The target is an MmcQ/YjbR family DNA-binding protein from Erysipelothrix: MKPEKIKQVCLQNKGTVYDFKEEWNAERALVGGKMYLMMGTNKEGDPIVTVKAEPSEGARYREMYPGIITEGYYMNKVHWISIRMDKEVDETLIETLINESYELIFKSLTKKMQTEIK

The starting design is an 85-residue minibinder: NDPDENDPDPNWDEIGEALFRRIRTAVSIYREAYGRPSADTDRLARDIRRLQRQAARASGPAKARIIRQAARAFRSWRRRIAAAQ

In silico complex, binder last:
Amino acid sequence: MKPEKIKQVCLQNKGTVYDFKEEWNAERALVGGKMYLMMGTNKEGDPIVTVKAEPSEGARYREMYPGIITEGYYMNKVHWISIRMDKEVDETLIETLINESYELIFKSLTKKMQTEIK
Amino acid sequence: NDPDENDPDPNWDEIGEALFRRIRTAVSIYREAYGRPSADTDRLARDIRRLQRQAARASGPAKARIIRQAARAFRSWRRRIAAAQ
């Protein structure tokens, strides 16, 4: 999936702010000031997209896609997964993972913030 | 001296710069993703700033020791945050 399409999927999620963080050399998607997607590289220079996932779901995806979906780069590995963007991956799966990450972060916001975003 | 002349010594200046940058980035990413105070992370951040200054003033084996100390601190920190404090 191309980087431009990743951004488009993120921007379809209501309240998304999409930015570039120079310190990380990475693009991010945030909702309510909390990140739900980071797009950058791992220490080997491989392109990755990192998203939040339910622990059991994240573990399942890592097992199903060895070498493609890994523990979150520099994040709590229980809640975050990284997807290798230089590997063949179903684009529908990537979109699903992005949208599920958005929902997890959105639900973690206060009810006031959730109401303001909607 | 030219590194292509089969010098067996590692380029500790280059290794150190890459390591310290990697650690600072990792700390910043973790703080953003975790979103809560972390004493282990604050300690690593302080220790890395100190070690980077010490490494900048050191050369040869002394610099190597400081860089290895930073690498060990980084690995220990990664284990701790993986255990879900």
């Amino acid at each position: 999936m191309k980087p431009e399409k990743i951004k488009q999927v993120c921007l379809q999620n209501k309240g998304t702010v999409y930015d570039f963080k120079e310190e990380w050399n990475a693009e991010r998607a945030l909702v309510g000031g909390k990140m739900y997607l980071m797009m950058g590289t791992n220490k080997e220079g491989d392109p990755i997209v990192t998203v939040k996932a339910e622990p059991s779901e994240g573990a399942r995806y890592r097992e199903m896609y060895p070498g493609i979906i890994t523990e979150g780069y520099y994040m709590n590995k229980v809640h975050w997964i990284s997807i290798r963007m230089d590997k063949e991956v179903d684009e529908t799966l990537i979109e699903t993972l992005i949208n599920e990450s958005y929902e997890l972060i959105f639900k973690s916001l206060t009810k006031k913030m959730q109401t303001e975003i909607k | 001296n030219d590194p292509d002349e089969n010098d067996p010594d590692p380029n500790w200046d280059e290794i150190g710069e890459a390591l310290f940058r990697r650690i600072r980035t990792a700390v910043s990413i973790y703080r953003e993703a975790y979103g809560r105070p972390s004493a282990d992370t604050d300690r690593l951040a302080r220790d890395i700033r100190r070690l980077q200054r010490q490494a900048a003033r050191a050369s040869g084996p002394a610099k190597a020791r400081i860089i290895r100390q930073a690498a060990r601190a980084f690995r220990s920190w990664r284990r701790r945050i993986a255990a879900a404090q």

The site combines an aromatic and methionine-rich patch of the target (W24, M35, M38, Y74, M75 and W80) with its charged R28 and K43. The binder's first helix lies across it, and binder F74, in the third helix, meets target Y74. Nothing here is measured: structures and effects on binding all come from calculation. Each mutant of the binder is built on and compared with the working design, the best so far.

## Position 26

Q: What does A26L do in the first helix?

A: Computed binding goes down. Alanine rests against target Y74, whereas the leucine mutant cannot be placed reliably on the target. There may be too little room here for a branched side chain. Alanine stays.

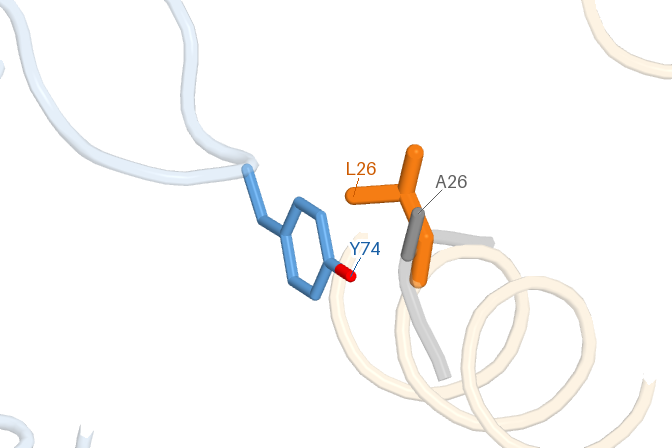
A26L beside target Y74, with the old side chain gray, the new one orange and target residues blue. Dashes in these pictures mark polar contacts in a single prediction; the discussion ignores those that don't recur across predictions.

## Positions 81 and 83

Q: How does I81V+A83G fare, in the third helix and the loop after it?

A: The calculation favors it. Binder I81 only grazes target N76, and A83 has no stable partner. In the mutant the binder shifts and forms backbone-to-backbone hydrogen bonds, from V81 to target K77 and from G83 to target Y74 and M75. Binder Y30 also engages those last two, while binder R22 loses its hydrogen bond to target Y74 and its closeness to the like-charged K43. Smaller side chains may let the backbones approach, though this mutant cannot apportion the credit. Both substitutions enter the working design.

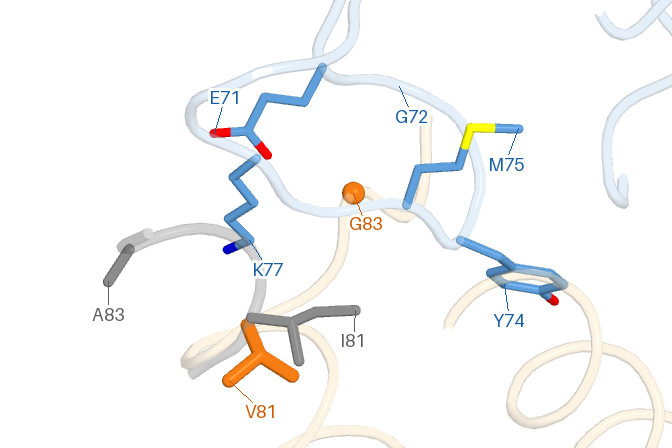
I81V+A83G with target E71, G72, Y74, M75 and K77, the old binder overlaid on the new pose.

## Position 74

Q: What follows from F74L in the binder's third helix?

A: Predicted binding is weaker. Phenylalanine sits against target Y74, which leucine hardly reaches. Binder Y30 also loses contacts with target Y74 and N76, although binder R22 and A82 gain some. The larger ring probably helps seat the target's tyrosine, and it is retained.

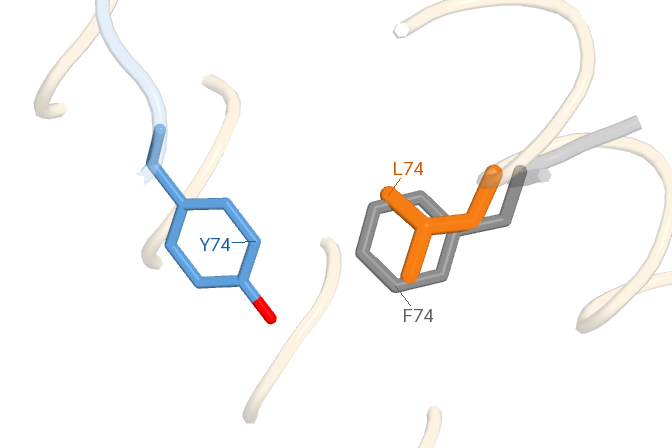
Binder F74L beside target Y74.

## Position 79

Q: Does R79I, in the third helix, change anything?

A: It is predicted to be about neutral. Either residue hydrogen-bonds to target K77 through its backbone, which may be why the side chain matters little. Binder Q85 loses contact with target N42 at no evident cost. The working design keeps R79.

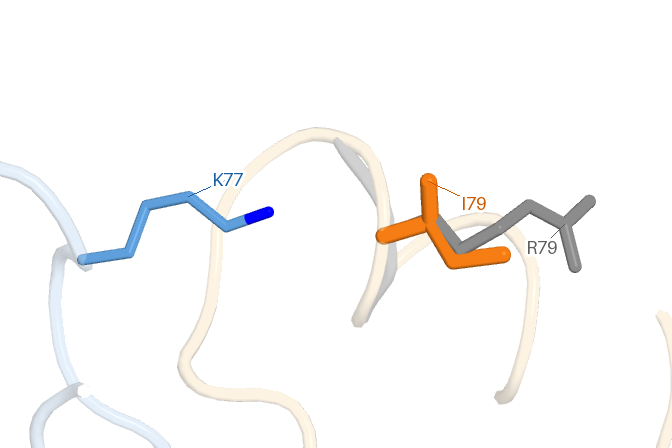
R79I beside target K77.

## Position 34

Q: What is the effect of Y34H in the first helix?

A: Computed binding goes up sharply. Tyrosine leans on target N76, while the smaller histidine only brushes it, so the contacts do not explain the gain. Y34H joins I81V+A83G in the working design.

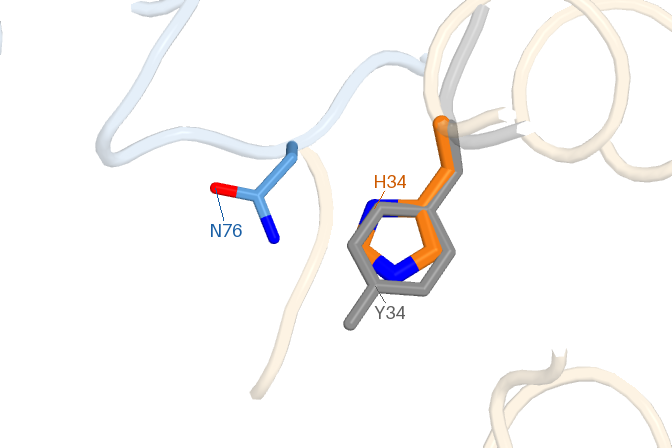
Y34H beside target N76.

## Position 22

Q: How does the first helix take R22Y?

A: The calculation strongly disfavors it. Arginine lies along target K43, but the tyrosine mutant yields no dependable model of the complex. A rigid ring may not fit where a flexible chain does. R22 remains.

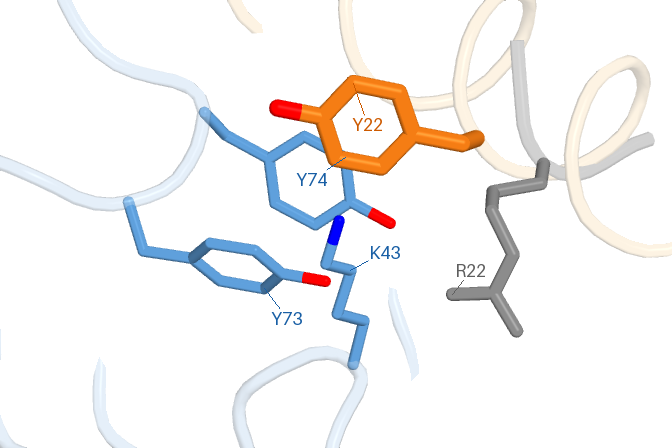
R22Y with target K43, Y73 and Y74.

## Positions 78 and 83

Q: What happens with R78L+G83R, in the third helix and terminal loop?

A: The pair is predicted to be deleterious. Position 78 trades a backbone hydrogen bond to target K77 for contact with target Y74. Glycine's backbone bonds to target G72, Y74 and M75 give way to an arginine that just skims target N76. The binder shifts, gaining contacts with target E23, W24 and M35, but its Y30 loses hold of target Y74 and N76. Losing glycine's close approach is a plausible cause, though the pair alone cannot show it. The mutant is set aside.

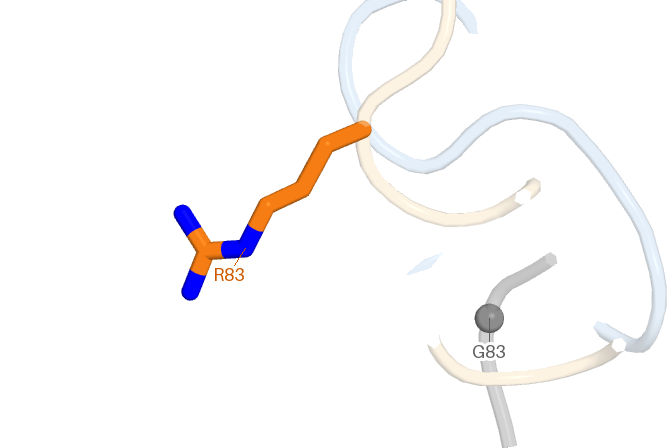
G83R, with the old binder overlaid on the new pose and no target residue near enough to draw.

## Position 22 again

Q: And R22L, in the first helix?

A: Predicted binding is weaker. Leucine preserves arginine's contact with target K43 and adds target Y74, while binder S28 settles against target W24. These gains do not account for the result. Since tyrosine also fares poorly, the position may prefer a long, flexible chain with a polar tip. Arginine stays.

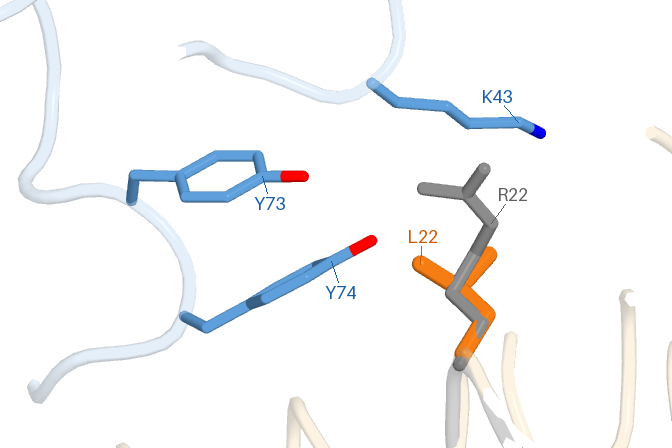
R22L with target K43, Y73 and Y74.

## Position 81

Q: What if V81I restores the starting residue in the third helix?

A: Computed binding drops steeply. Valine's backbone bond to target K77 is replaced by glancing contacts along target Y74 to K77. Binder Y30, R79 and A82 each lose an interaction with that loop, though binder T25 and S28 gain contacts elsewhere. Valine therefore matters in its own right in this design, perhaps because one extra carbon holds the backbones apart. V81 is kept.

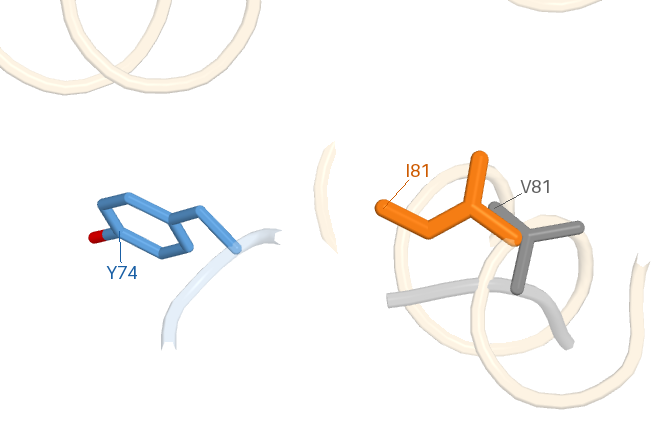
V81I beside target Y74.

## Position 84

Q: How does A84L fare in the terminal loop?

A: It is disfavored by the calculation. Alanine scarcely meets target Y73, and leucine gains a backbone hydrogen bond to target E71. However, the bonds from binder Y30 to target N76 and from binder V81 to target K77 disappear, apparently a poor exchange. A84 stays.

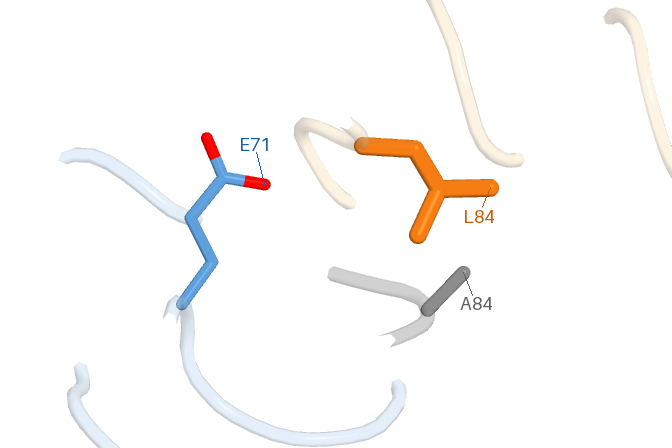
A84L with target E71, the old binder overlaid on the new pose.

## Position 29

Q: What comes of I29L in the first helix?

A: Computed binding goes down. Isoleucine nestles among target W24, M38, Y74 and M75. Leucine finds no lasting contact, and the binder adopts a different pose. The two are isomers, so this hydrophobic patch seems sensitive to where the side chain branches. I29 is retained.

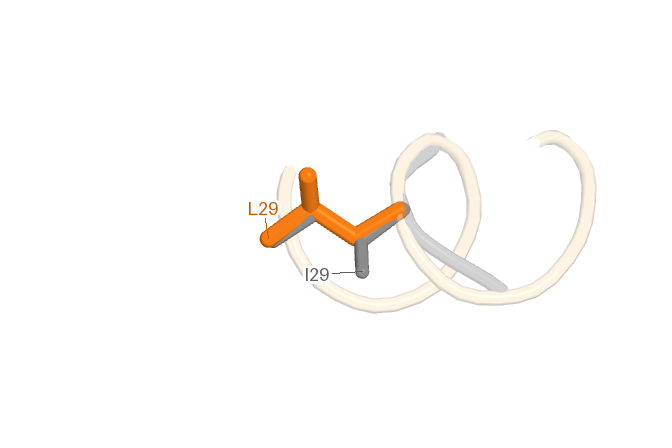
I29L, with the old binder overlaid on the new pose and no target residue near enough to draw.

## Positions 33 and 85

Q: What does A33M+Q85F do, in the first helix and at the chain's end?

A: It weakens predicted binding. Methionine adds target M35 to alanine's partners, M75 and W80. Glutamine's faint contacts, including target N42 and T70, give way to a phenylalanine that rests on target M75 and bonds through its backbone to N76. The binder shifts, gaining among other contacts a salt bridge from its E32 to target K21, but its Y30 leaves target Y74 and M75. The added bulk may displace more useful interactions than it creates. Neither substitution can be blamed alone, and neither is kept.

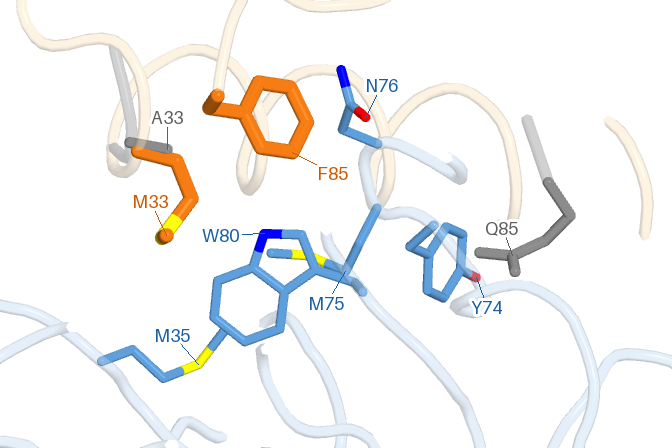
A33M+Q85F with target M35, Y74, M75, N76 and W80, the old binder overlaid on the new pose.

## Position 78

Q: How does the third helix respond to R78W?

A: The substitution is predicted to be deleterious. Arginine's backbone bond to target K77 is lost as tryptophan lies against target Y74 and M75. The binder shifts: its A82 gains a backbone bond to target K77, but its R79 loses one, and its Y30 loses contacts with target Y74 and N76. The large ring probably fits only by unseating its neighbors. The working design is unchanged.

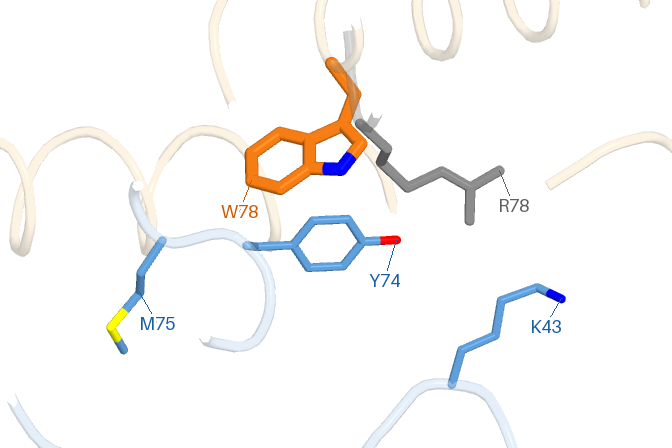
R78W with target K43, Y74 and M75.

## Positions 33 and 78

Q: What about A33I+R78W, spanning the first and third helices?

A: Predicted binding is much weaker. Isoleucine reaches target M35 as well as alanine's partners M75 and W80, and tryptophan again swaps the bond to target K77 for contact with Y74 and M75. In the shifted pose, binder R22 hydrogen-bonds to target Y74, but binder Y30 parts from target Y74 and M75. The loss exceeds that of R78W alone, suggesting that bulk at 33 adds a cost. Both are dropped.

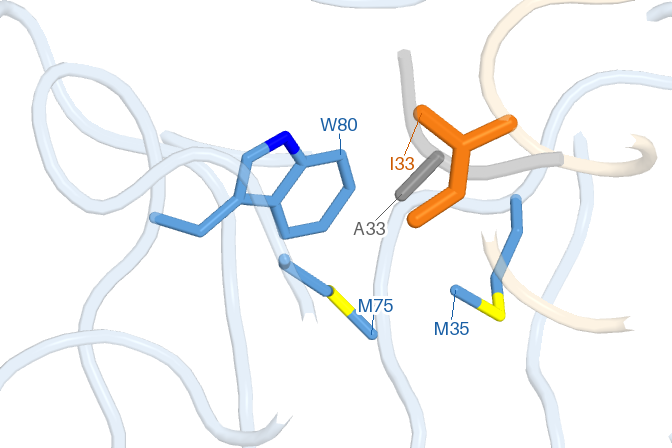
A33I with target M35, M75 and W80.

## Positions 26 and 82

Q: What results from A26R+A82F, in the first helix and terminal loop?

A: The calculation heavily disfavors the pair. Both alanines sit against target Y74, and the mutant has no trustworthy bound arrangement. Crowding around that tyrosine is a reasonable inference, consistent with A26L, but the two effects cannot be separated. Both alanines stay.

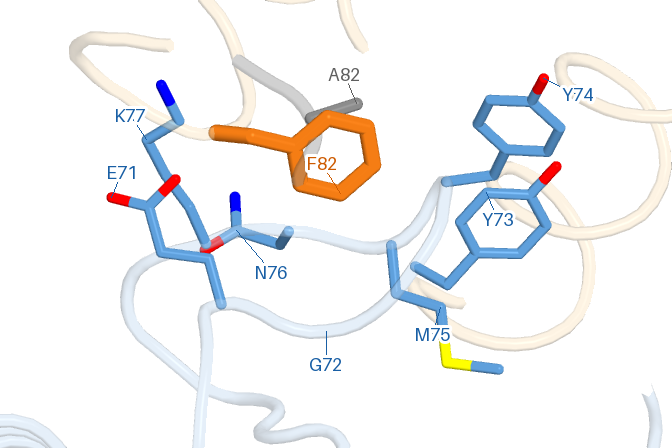
A82F with target E71 through K77, the mutant overlaid on the earlier design's pose.

## Position 78 again

Q: What does R78L do by itself in the third helix?

A: Predicted binding is stronger. Leucine keeps the backbone hydrogen bond that arginine makes to target K77 and adds contact with target Y74, to which binder R22 now hydrogen-bonds. A medium-sized hydrophobic chain seems to reach the ring without the displacement seen with tryptophan. This also points to G83R as the liability in R78L+G83R. R78L is carried forward.

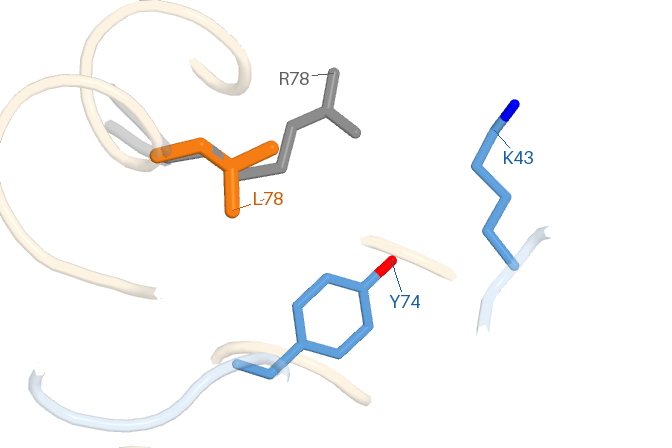
R78L with target K43 and Y74.

## The resulting design

The best design overall is Y34H+R78L+I81V+A83G, with a confidently modelled interface and far stronger predicted binding than the start: NDPDENDPDPNWDEIGEALFRRIRTAVSIYREAHGRPSADTDRLARDIRRLQRQAARASGPAKARIIRQAARAFRSWLRRVAGAQ

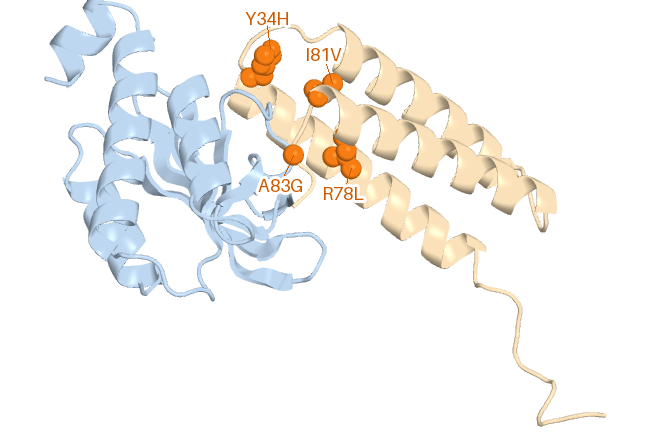
The whole final complex, with the target pale blue, the binder pale orange and side chains that differ from the start as orange spheres.

## What the target wants

The predictions favor a binder that surrounds target Y74 and brings its own backbone close to that residue's loop. On the first helix, they favor isoleucine at 29 for the hydrophobic patch, alanine at 26 and 33, tyrosine at 30 against target Y74, M75 and N76, and arginine at 22. Histidine at 34 is strongly preferred to tyrosine, for reasons the contacts leave open. Binder T25, S28 and E32 meet target W24, and E32 forms a salt bridge with target R28, though these positions, like 30, are never varied.

In the binder's third helix and tail, the calculation favors phenylalanine at 74 and leucine at 78 against the target's tyrosine. Valine at 81, alanine at 82 and 84, and glycine at 83 appear to leave room for backbone hydrogen bonds to target G72, Y74, M75 and K77. Position 79 accepts either arginine or isoleucine.

The predictions argue against enlarging the small residues, placing tyrosine or leucine at 22 or tryptophan at 78, and changing the branching at 29. New contacts are no guarantee of progress: every mutant seen to loosen binder Y30 from the target loop has weaker computed binding, whatever it gains elsewhere.